# Mutating a Nanobody Against an ABM Domain: A Worked Example

The target is an ABM domain-containing protein from Streptomycetaceae, and the binder is a nanobody. Residues are numbered sequentially along each chain.

Target sequence: MLRTVLEMRVHEGREDEFRATWLETARAAALLPGCAGQTLLRDPHDPHLHLIMADWADRASLEAFRNSPQRAELSARLETFRASARRRVLETVAHIPARPTEER

Starting nanobody, the first reference: QVQLQESGGGLVQPGGSLRLSCAASGSIDSLDLVGWYRQVPGKERELVATIARNGSTNFADSARGRFTISRGNAKNTVYLQMNNLKPEDTAVYYCWSLDDDYGYRNTWGQGTQVTVSS

Predicted complex (target, then binder):
Amino acid sequence: MLRTVLEMRVHEGREDEFRATWLETARAAALLPGCAGQTLLRDPHDPHLHLIMADWADRASLEAFRNSPQRAELSARLETFRASARRRVLETVAHIPARPTEER
Amino acid sequence: QVQLQESGGGLVQPGGSLRLSCAASGSIDSLDLVGWYRQVPGKERELVATIARNGSTNFADSARGRFTISRGNAKNTVYLQMNNLKPEDTAVYYCWSLDDDYGYRNTWGQGTQVTVSS
């Protein structure tokens, strides 16, 4: 499993528009095979700092996204709201799941 | 940062063909995606076609089957071949690229007008 982390600084006063635009455009990417989820995060102490985390089943799924019109649309729509962005691709090397909620 | 310049727009009758060219100031082989958007006045830019570094192509539904996208023999040019043009294809066409270096940066050309007149 791969995780992409896109760290970006959103222009002052544009944070709500950025979030709305991301929600509108990211849904198409979520339908791509091998997308295991996307999460938009904001630093509570630096509200301009946002992260988009996405999980991908394997390298092929990530590369299909990278080559996709969905990525093209997402990038083009978000460009005007952000001052800078940096992307990293990370491999999951360990994971400890939460304990299952037990009933009975 | 690569710079992009479009050419090949113009006036054409319905059913006609045009070939748009996008010249980059450097090699496009390192760019993640290169492609074409179009914009009708008063509307948002819409994706038309992309070609990825690995050669994979993608098309908007409105373009699929009528348009093709390719790289030129020189490593700095991308073409959009538009066949069976319709009045609804009238727009300004923008070359676009996405570079994963230094902030996931988009680059846009200045645009070229395509007019399909009945």

All structures and effects described here are computed from predicted interfaces; none has been measured in an experiment.

## 1. L98I

L98 sits in CDR3 of the nanobody, where it packs on target R71. The mutation exchanges leucine for its isomer isoleucine, moving the branch point of the side chain.

Computed binding goes up, and I98 is carried into the reference. The new side chain still packs on R71, so the contacts do not explain the gain.

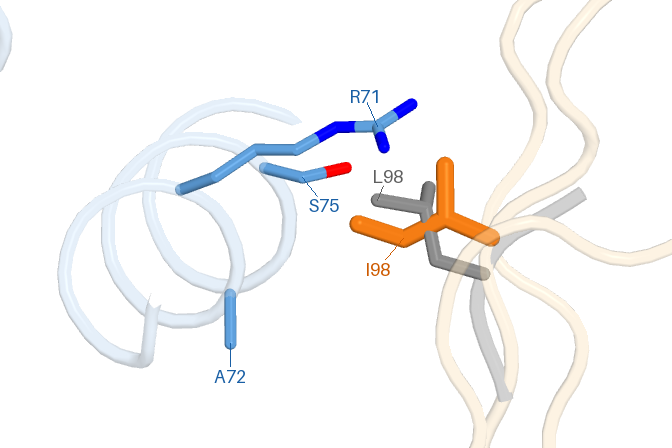
Close-up of L98I with target residues R71, A72 and S75 in blue, the old side chain in gray and the new one in orange. In every panel, a dashed line is a polar contact in that particular model; some don't hold up in repeat predictions, and the text doesn't count them.

## 2. L33F/N58D

Two binder loops change together. In CDR1, L33 packs on target N67; in CDR2, N58 packs on target P69. The first mutation enlarges a hydrophobic side chain, and the second introduces a negative charge.

Computed binding goes down sharply, and the reference stands. The mutant is no longer placed on the target with any confidence, so its contacts cannot be read. An acid is probably a poor partner for the nonpolar ring of P69, but the pair does not show which mutation does the damage.

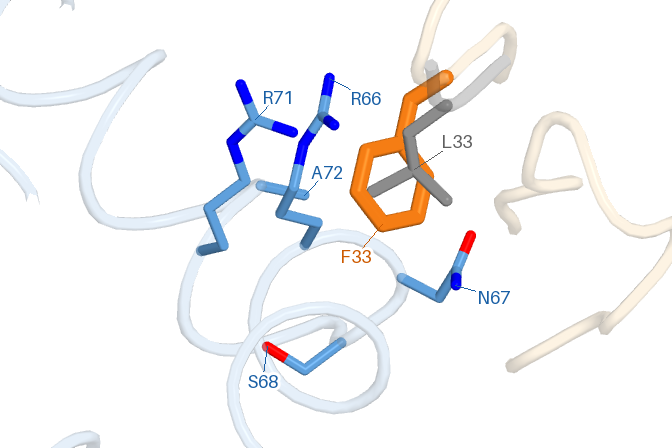
Close-up of L33F with target residues R66, N67, S68, R71 and A72.

## 3. N54D/Y102D/Y104I

N54, in CDR2, only grazes target N67. In CDR3, Y102 has no lasting contact with the target, while Y104 packs on L6, R71, A85 and R87 and hydrogen-bonds to R71. The mutant places acids at 54 and 102 and an aliphatic side chain at 104.

With all three changes, computed binding goes up, and they join the reference. D54 now hydrogen-bonds to N67, and D102 comes near R87. I104 keeps its packing on L6, A85 and R87, and its backbone hydrogen-bonds to R82. There are losses too: D100 gives up its salt bridge with R87, and G103 a backbone pairing with A85. Added negative charge plausibly suits this arginine-rich surface, though no single mutation can claim the gain.

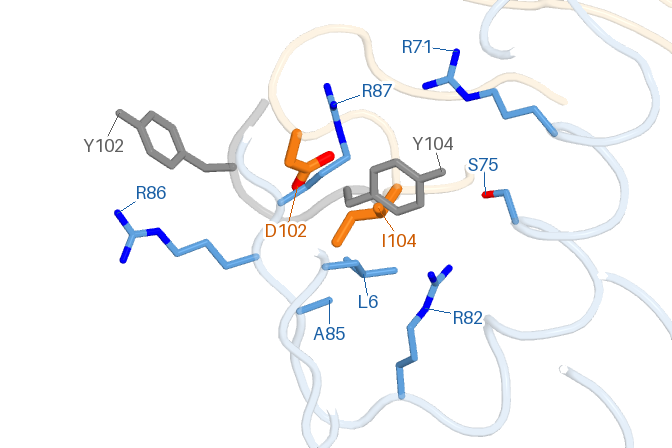
Close-up of Y104I and Y102D with target residues L6, R71, S75, R82, A85, R86 and R87.

## 4. L33F/I98L

Phenylalanine is tried again at 33, now with leucine restored at 98. In the reference, L33 packs on target N67 and A72, and I98 on R71 and S75.

Computed binding is essentially unchanged, so the reference keeps L33 and I98. F33 reaches more of the target, packing on R66, N67, S68 and A72, while L98 packs on S75 alone. D54 packs on N67 and exchanges its side-chain hydrogen bond there for a backbone one. Elsewhere, Y37 loses a hydrogen bond to the backbone of A72, and L47 its packing on P69. Gains and losses may simply offset each other.

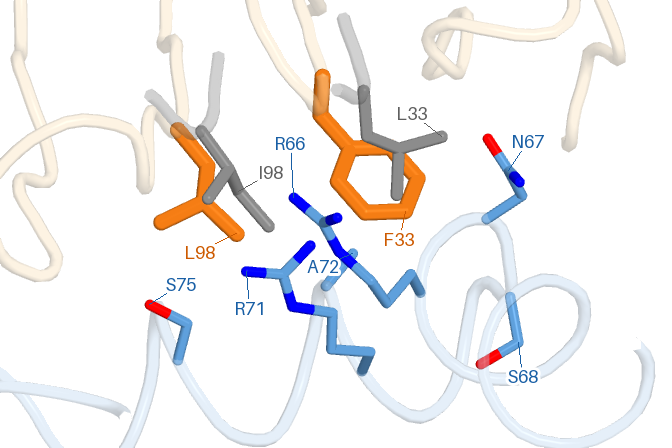
Close-up of L33F and I98L with target residues R66, N67, S68, R71, A72 and S75.

## 5. A52P/N58W

Both mutations lie in CDR2. A52 packs on target N67 and N58 on target P69; the mutant offers a proline and a large aromatic ring in their place.

Computed binding goes up, and P52 and W58 enter the reference. Each new residue packs on the same partner as the old one. Tryptophan's broad nonpolar surface may suit P69 better than asparagine does, but the two mutations are not separated.

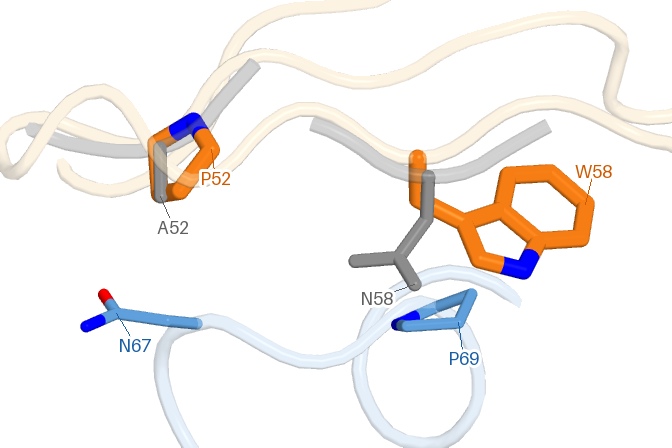
Close-up of N58W and A52P with target residues N67 and P69.

## 6. W96Y/G103E

These CDR3 mutations exchange one aromatic residue for another and add an acid. W96 packs on target A72; G103 makes no lasting contact.

The mutant scarcely moves computed binding, and the reference is retained. Y96 packs on A72 and A76 and hydrogen-bonds to the backbone of A76, while E103 merely approaches A85 and R86. D54 also gains packing on N67. Why these extra contacts bring no benefit is not evident from the structure.

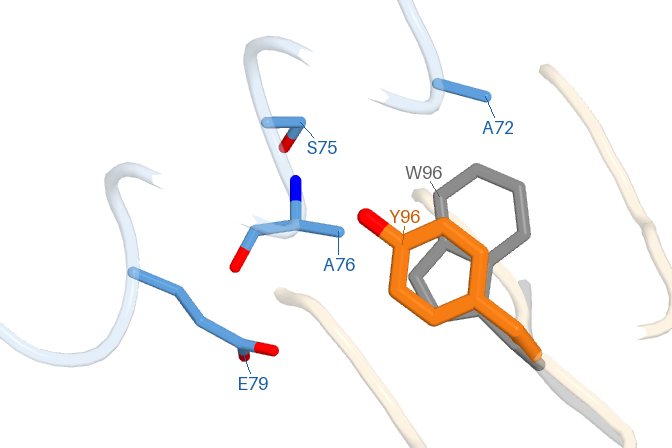
Close-up of W96Y with target residues A72, S75, A76 and E79.

## 7. D100S/D102L/N106H

Three CDR3 positions change. D100 forms a salt bridge with target R87, D102 lies near R86, and N106 hydrogen-bonds to S75 while packing on S75 and E79. The mutant removes both acids and puts histidine at 106.

Computed binding goes down by a large margin; the reference is unaltered. S100 and L102 only skim R66 and R87, respectively. H106 still packs on S75 and E79 but now hydrogen-bonds to E79, and W108 loses its packing on A76. Losing two negative charges beside arginines is a likely contributor, with the share due to N106H unknown.

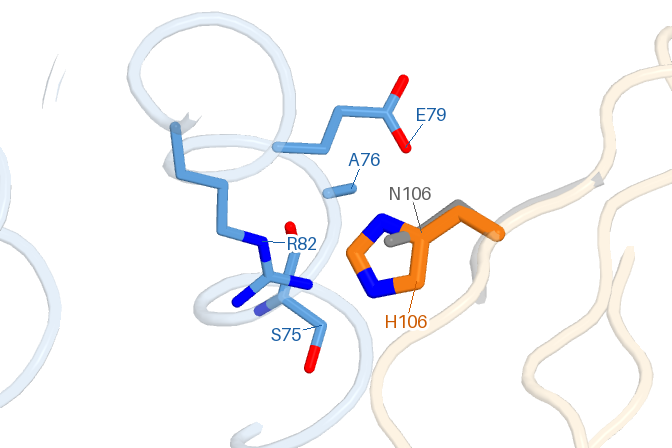
Close-up of N106H with target residues S75, A76, E79 and R82.

## 8. T50L/D54P

In CDR2, T50 lies at the edge of contact with target A72, and D54 hydrogen-bonds to target N67. The mutant has leucine at 50 and proline at 54.

Computed binding goes down heavily, leaving the reference in place. No reliable placement on the target emerges, so new contacts cannot be described. Proline's side chain cannot hydrogen-bond to N67 as aspartate's does, which may be part of the problem; the effect of T50L remains unresolved.

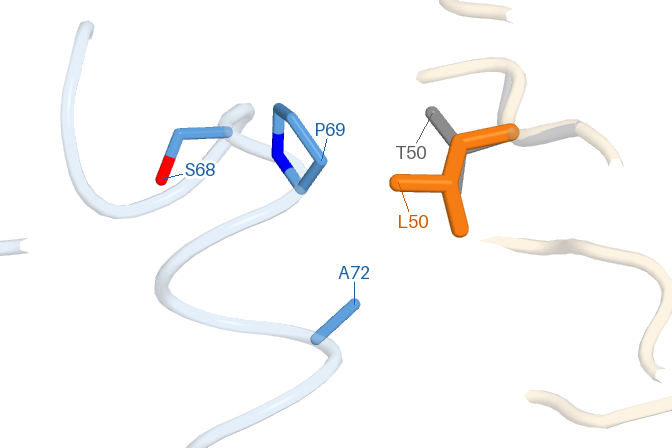
Close-up of T50L, laid onto the earlier design's pose, with target residues S68, P69 and A72.

## 9. S56W

S56 is a small CDR2 residue that just meets target N67. This single mutation replaces it with tryptophan.

Computed binding goes down, and S56 stays in the reference. W56 finds no lasting contact, and nearby D54 trades its side-chain hydrogen bond to N67 for a backbone one. The likely reason is that a bulky ring here adds size without adding a partner.

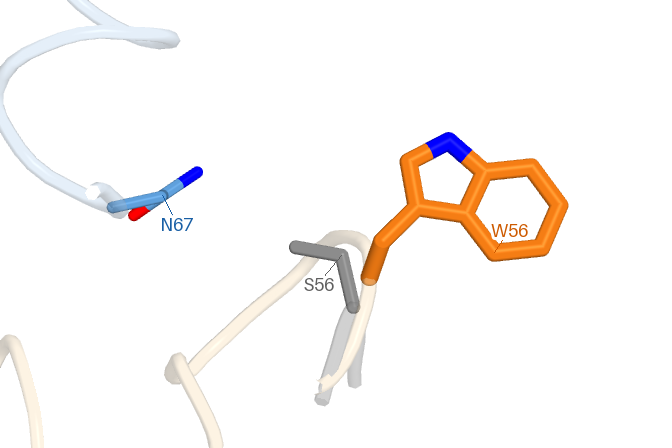
Close-up of S56W with target residue N67.

## 10. L33F/I98V

F33 returns, this time beside a shortened side chain at 98. L33 packs on target N67 and A72; I98 packs on R71 and S75.

For this mutant, computed binding goes down, and the reference does not change. F33 packs widely, on R66, N67, S68, R71 and A72, and D54 gains packing and a backbone hydrogen bond to N67, losing its side-chain one. V98, however, only nears S75, and N106 no longer packs on S75. Valine is smaller than isoleucine and probably fills this spot less well, although F33 may also contribute.

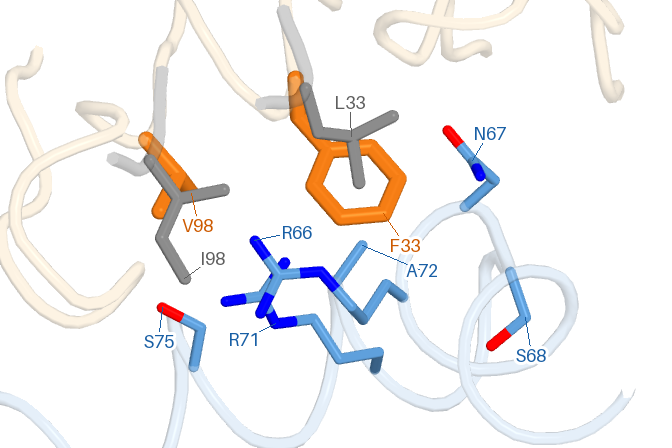
Close-up of L33F and I98V with target residues R66, N67, S68, R71, A72 and S75.

## 11. D32N/W96Y/I98G

D32, in CDR1, forms salt bridges with target R66 and R71 and packs on R71. In CDR3, W96 packs on A72, and I98 on R71 and S75. The mutant neutralizes the acid, puts tyrosine at 96 and strips the side chain from 98.

Computed binding goes down steeply, so all three reference residues remain. N32 is merely close to R66 and N67, and G98 to R71. Y96 still packs on A72, and N106 gains a hydrogen bond to E79. The lost charge at 32 and the lost side chain at 98 are both plausible causes, which this mutant cannot rank.

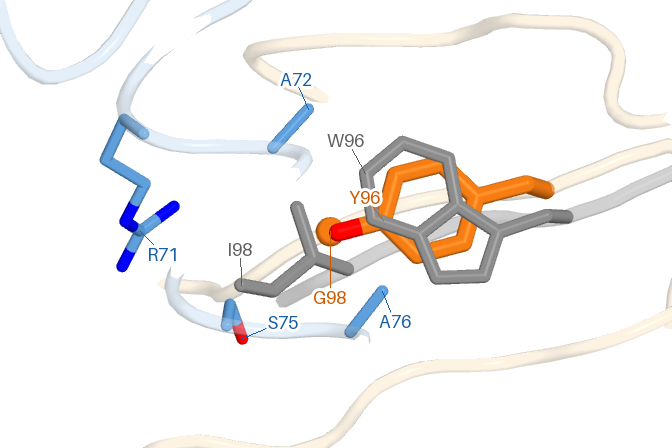
Close-up of W96Y and I98G with target residues R71, A72, S75 and A76.

## 12. W96Y/I98L

Tyrosine at 96 is now combined with leucine at 98. As before, W96 packs on target A72, and I98 on R71 and S75.

Computed binding goes up; Y96 and L98 become part of the reference. Y96 packs on A76 instead of A72, and L98 keeps both of its partners. D54 adds packing and a backbone hydrogen bond to N67. That firmer hold on N67 may help, but the gain belongs to the pair.

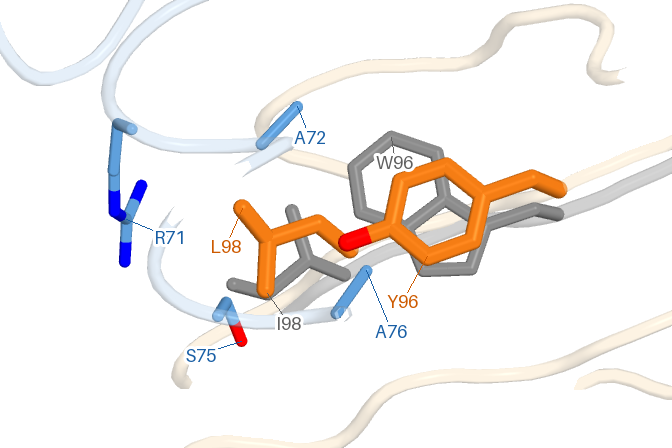
Close-up of I98L and W96Y with target residues R71, A72, S75 and A76.

## 13. D54T/W58I/D100W

D54 holds target N67 through packing and through both side-chain and backbone hydrogen bonds. W58 packs on P69, and D100 forms salt bridges with R71 and R87. The mutant replaces them with threonine, isoleucine and tryptophan.

Computed binding goes down severely, and the reference persists. The complex has no trustworthy placement, so the fate of each contact is unknown. Tryptophan carries no negative charge to pair with the arginines, one probable factor among three mutations.

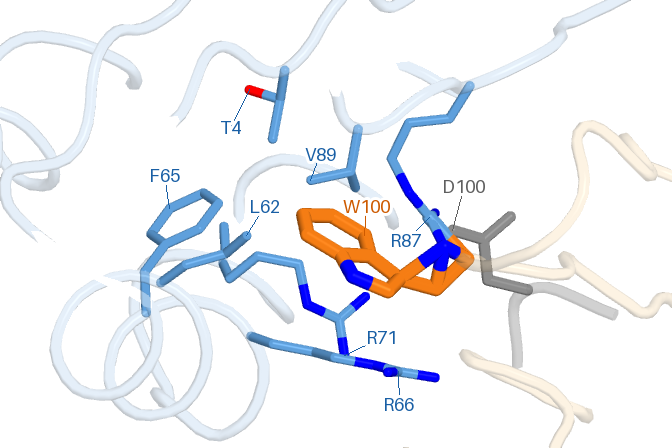
Close-up of D100W with target residues T4, L62, F65, R66, R71, R87 and V89.

## 14. D54S/D100T

The same two aspartates receive small, neutral, polar replacements. D54 contacts target N67 as just described, and D100 bridges R71 and R87.

Computed binding goes down, so both aspartates stay. S54 retains both hydrogen bonds to N67 but not the packing; T100 only borders R66, R71 and R87. R45 gains a hydrogen bond to the backbone of A76, and N106 one to E79, while I104 loses its backbone pairing with A85. The missing charge at 100 is a reasonable explanation, though not an isolated one.

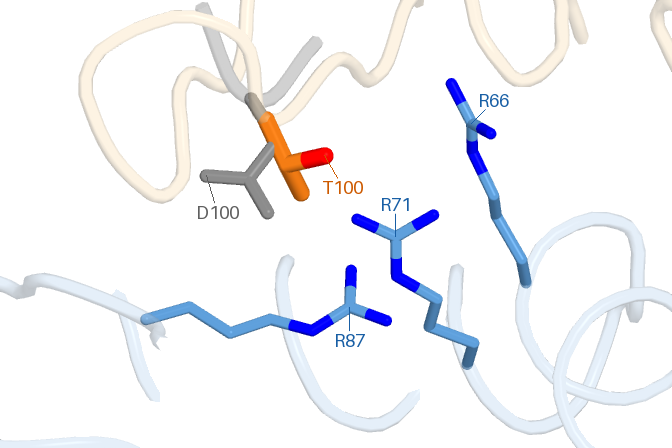
Close-up of D100T with target residues R66, R71 and R87.

## 15. W58F

W58 packs on target P69 from CDR2. This single mutation keeps an aromatic side chain but makes it smaller.

Computed binding holds level, and W58 is kept. F58 also packs on P69, and D32 gains packing on R71. Either aromatic ring seems able to serve against the proline.

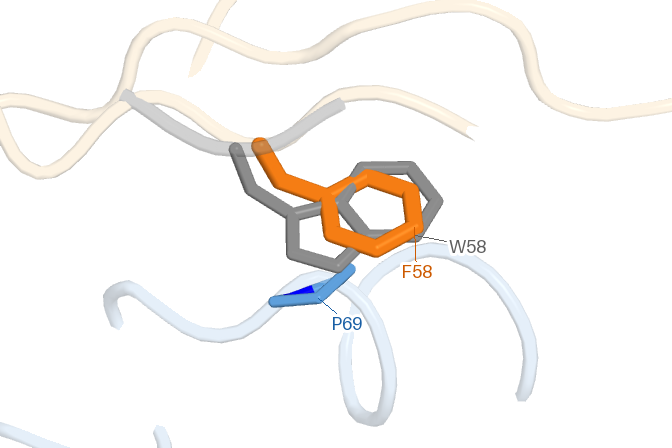
Close-up of W58F with target residue P69.

## 16. D32E/L98Q

D32 forms salt bridges with target R66 and R71, while L98 packs on R71 and S75. The mutant lengthens the acid and makes position 98 polar.

Computed binding goes down greatly; D32 and L98 remain. E32 preserves both salt bridges and packs on R66, but Q98 only brushes R71, A72 and S75. N106 gains a hydrogen bond to E79 and loses packing on S75, W108 packs on E79, and D54 loses its backbone hydrogen bond to N67. Glutamine's polarity probably suits this packing position poorly, though D32E is not cleared.

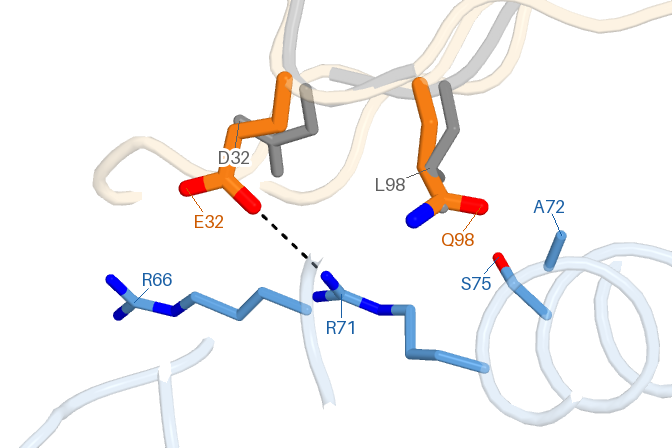
Close-up of D32E and L98Q with target residues R66, R71, A72 and S75.

## 17. R53T/I104Y

In CDR2, the backbone of R53 hydrogen-bonds to target N67. In CDR3, I104 packs on L6 and A85 and pairs with A85 backbone to backbone. The mutant places threonine at 53 and tyrosine at 104.

Computed binding goes down, and neither mutation is adopted. T53 is only near N67, and D54 loses its backbone hydrogen bond there. Y104 packs on L6 and R82, with its backbone bonded to R82 rather than A85. D100 gains a salt bridge with R66, evidently not enough to compensate. The lost backbone bonds may matter, but the two sites cannot be separated.

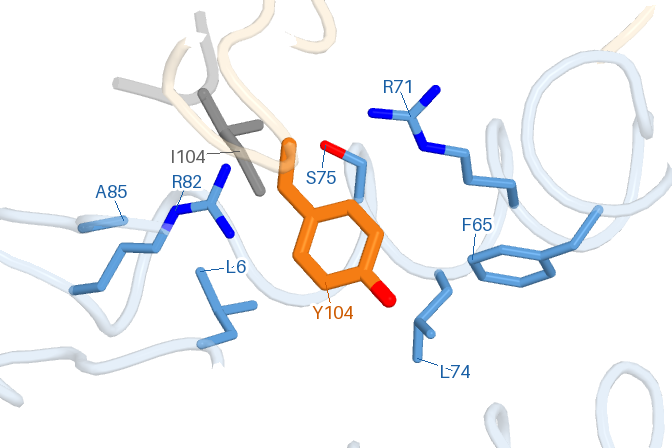
Close-up of I104Y with target residues L6, F65, R71, L74, S75, R82 and A85.

## The overall best design

The best design is the reference from mutant 12. It differs from the start by A52P, N54D, N58W, W96Y, Y102D and Y104I, with position 98 back to leucine. Its computed binding is far above the starting nanobody's.

Final nanobody sequence: QVQLQESGGGLVQPGGSLRLSCAASGSIDSLDLVGWYRQVPGKERELVATIPRDGSTWFADSARGRFTISRGNAKNTVYLQMNNLKPEDTAVYYCYSLDDDDGIRNTWGQGTQVTVSS

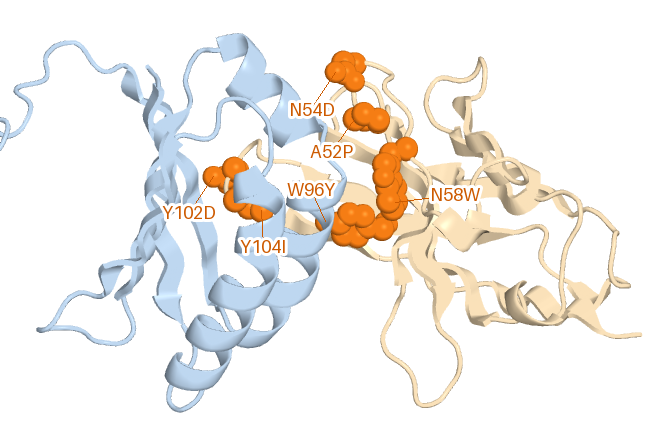
The whole final complex, with the target in pale blue, the binder in pale orange and the side chains that differ from the start as orange spheres.

## What this target wants from a binder

The predictions favor acids facing the target's arginines. D32 pairs with R66 and R71, D100 with R71 and R87, and D102 with R86 in the final model. Every mutant that neutralizes D32 or D100 falls, always alongside other mutations. Glutamate at 32 keeps the salt bridges, but its own effect is unresolved.

Position 98 favors leucine or isoleucine against R71 and S75; which is better appears to depend on the surroundings. Mutants with valine, glycine or glutamine there all fall, each with a companion mutation. At 58, an aromatic side chain suits P69, with tryptophan and phenylalanine nearly equal. At 54, aspartate is favored for its grip on N67. Isoleucine at 104 fits beside L6 and A85, and asparagine at 106 serves S75 and E79, though neither preference is isolated.

Leucine at 33 is adequate: phenylalanine adds contacts but never improves a mutant. Tyrosine at 96 is acceptable and accompanies one gain. The predictions advise against a bulky ring at 56, proline at 54, and trading the acids near the arginines for neutral residues.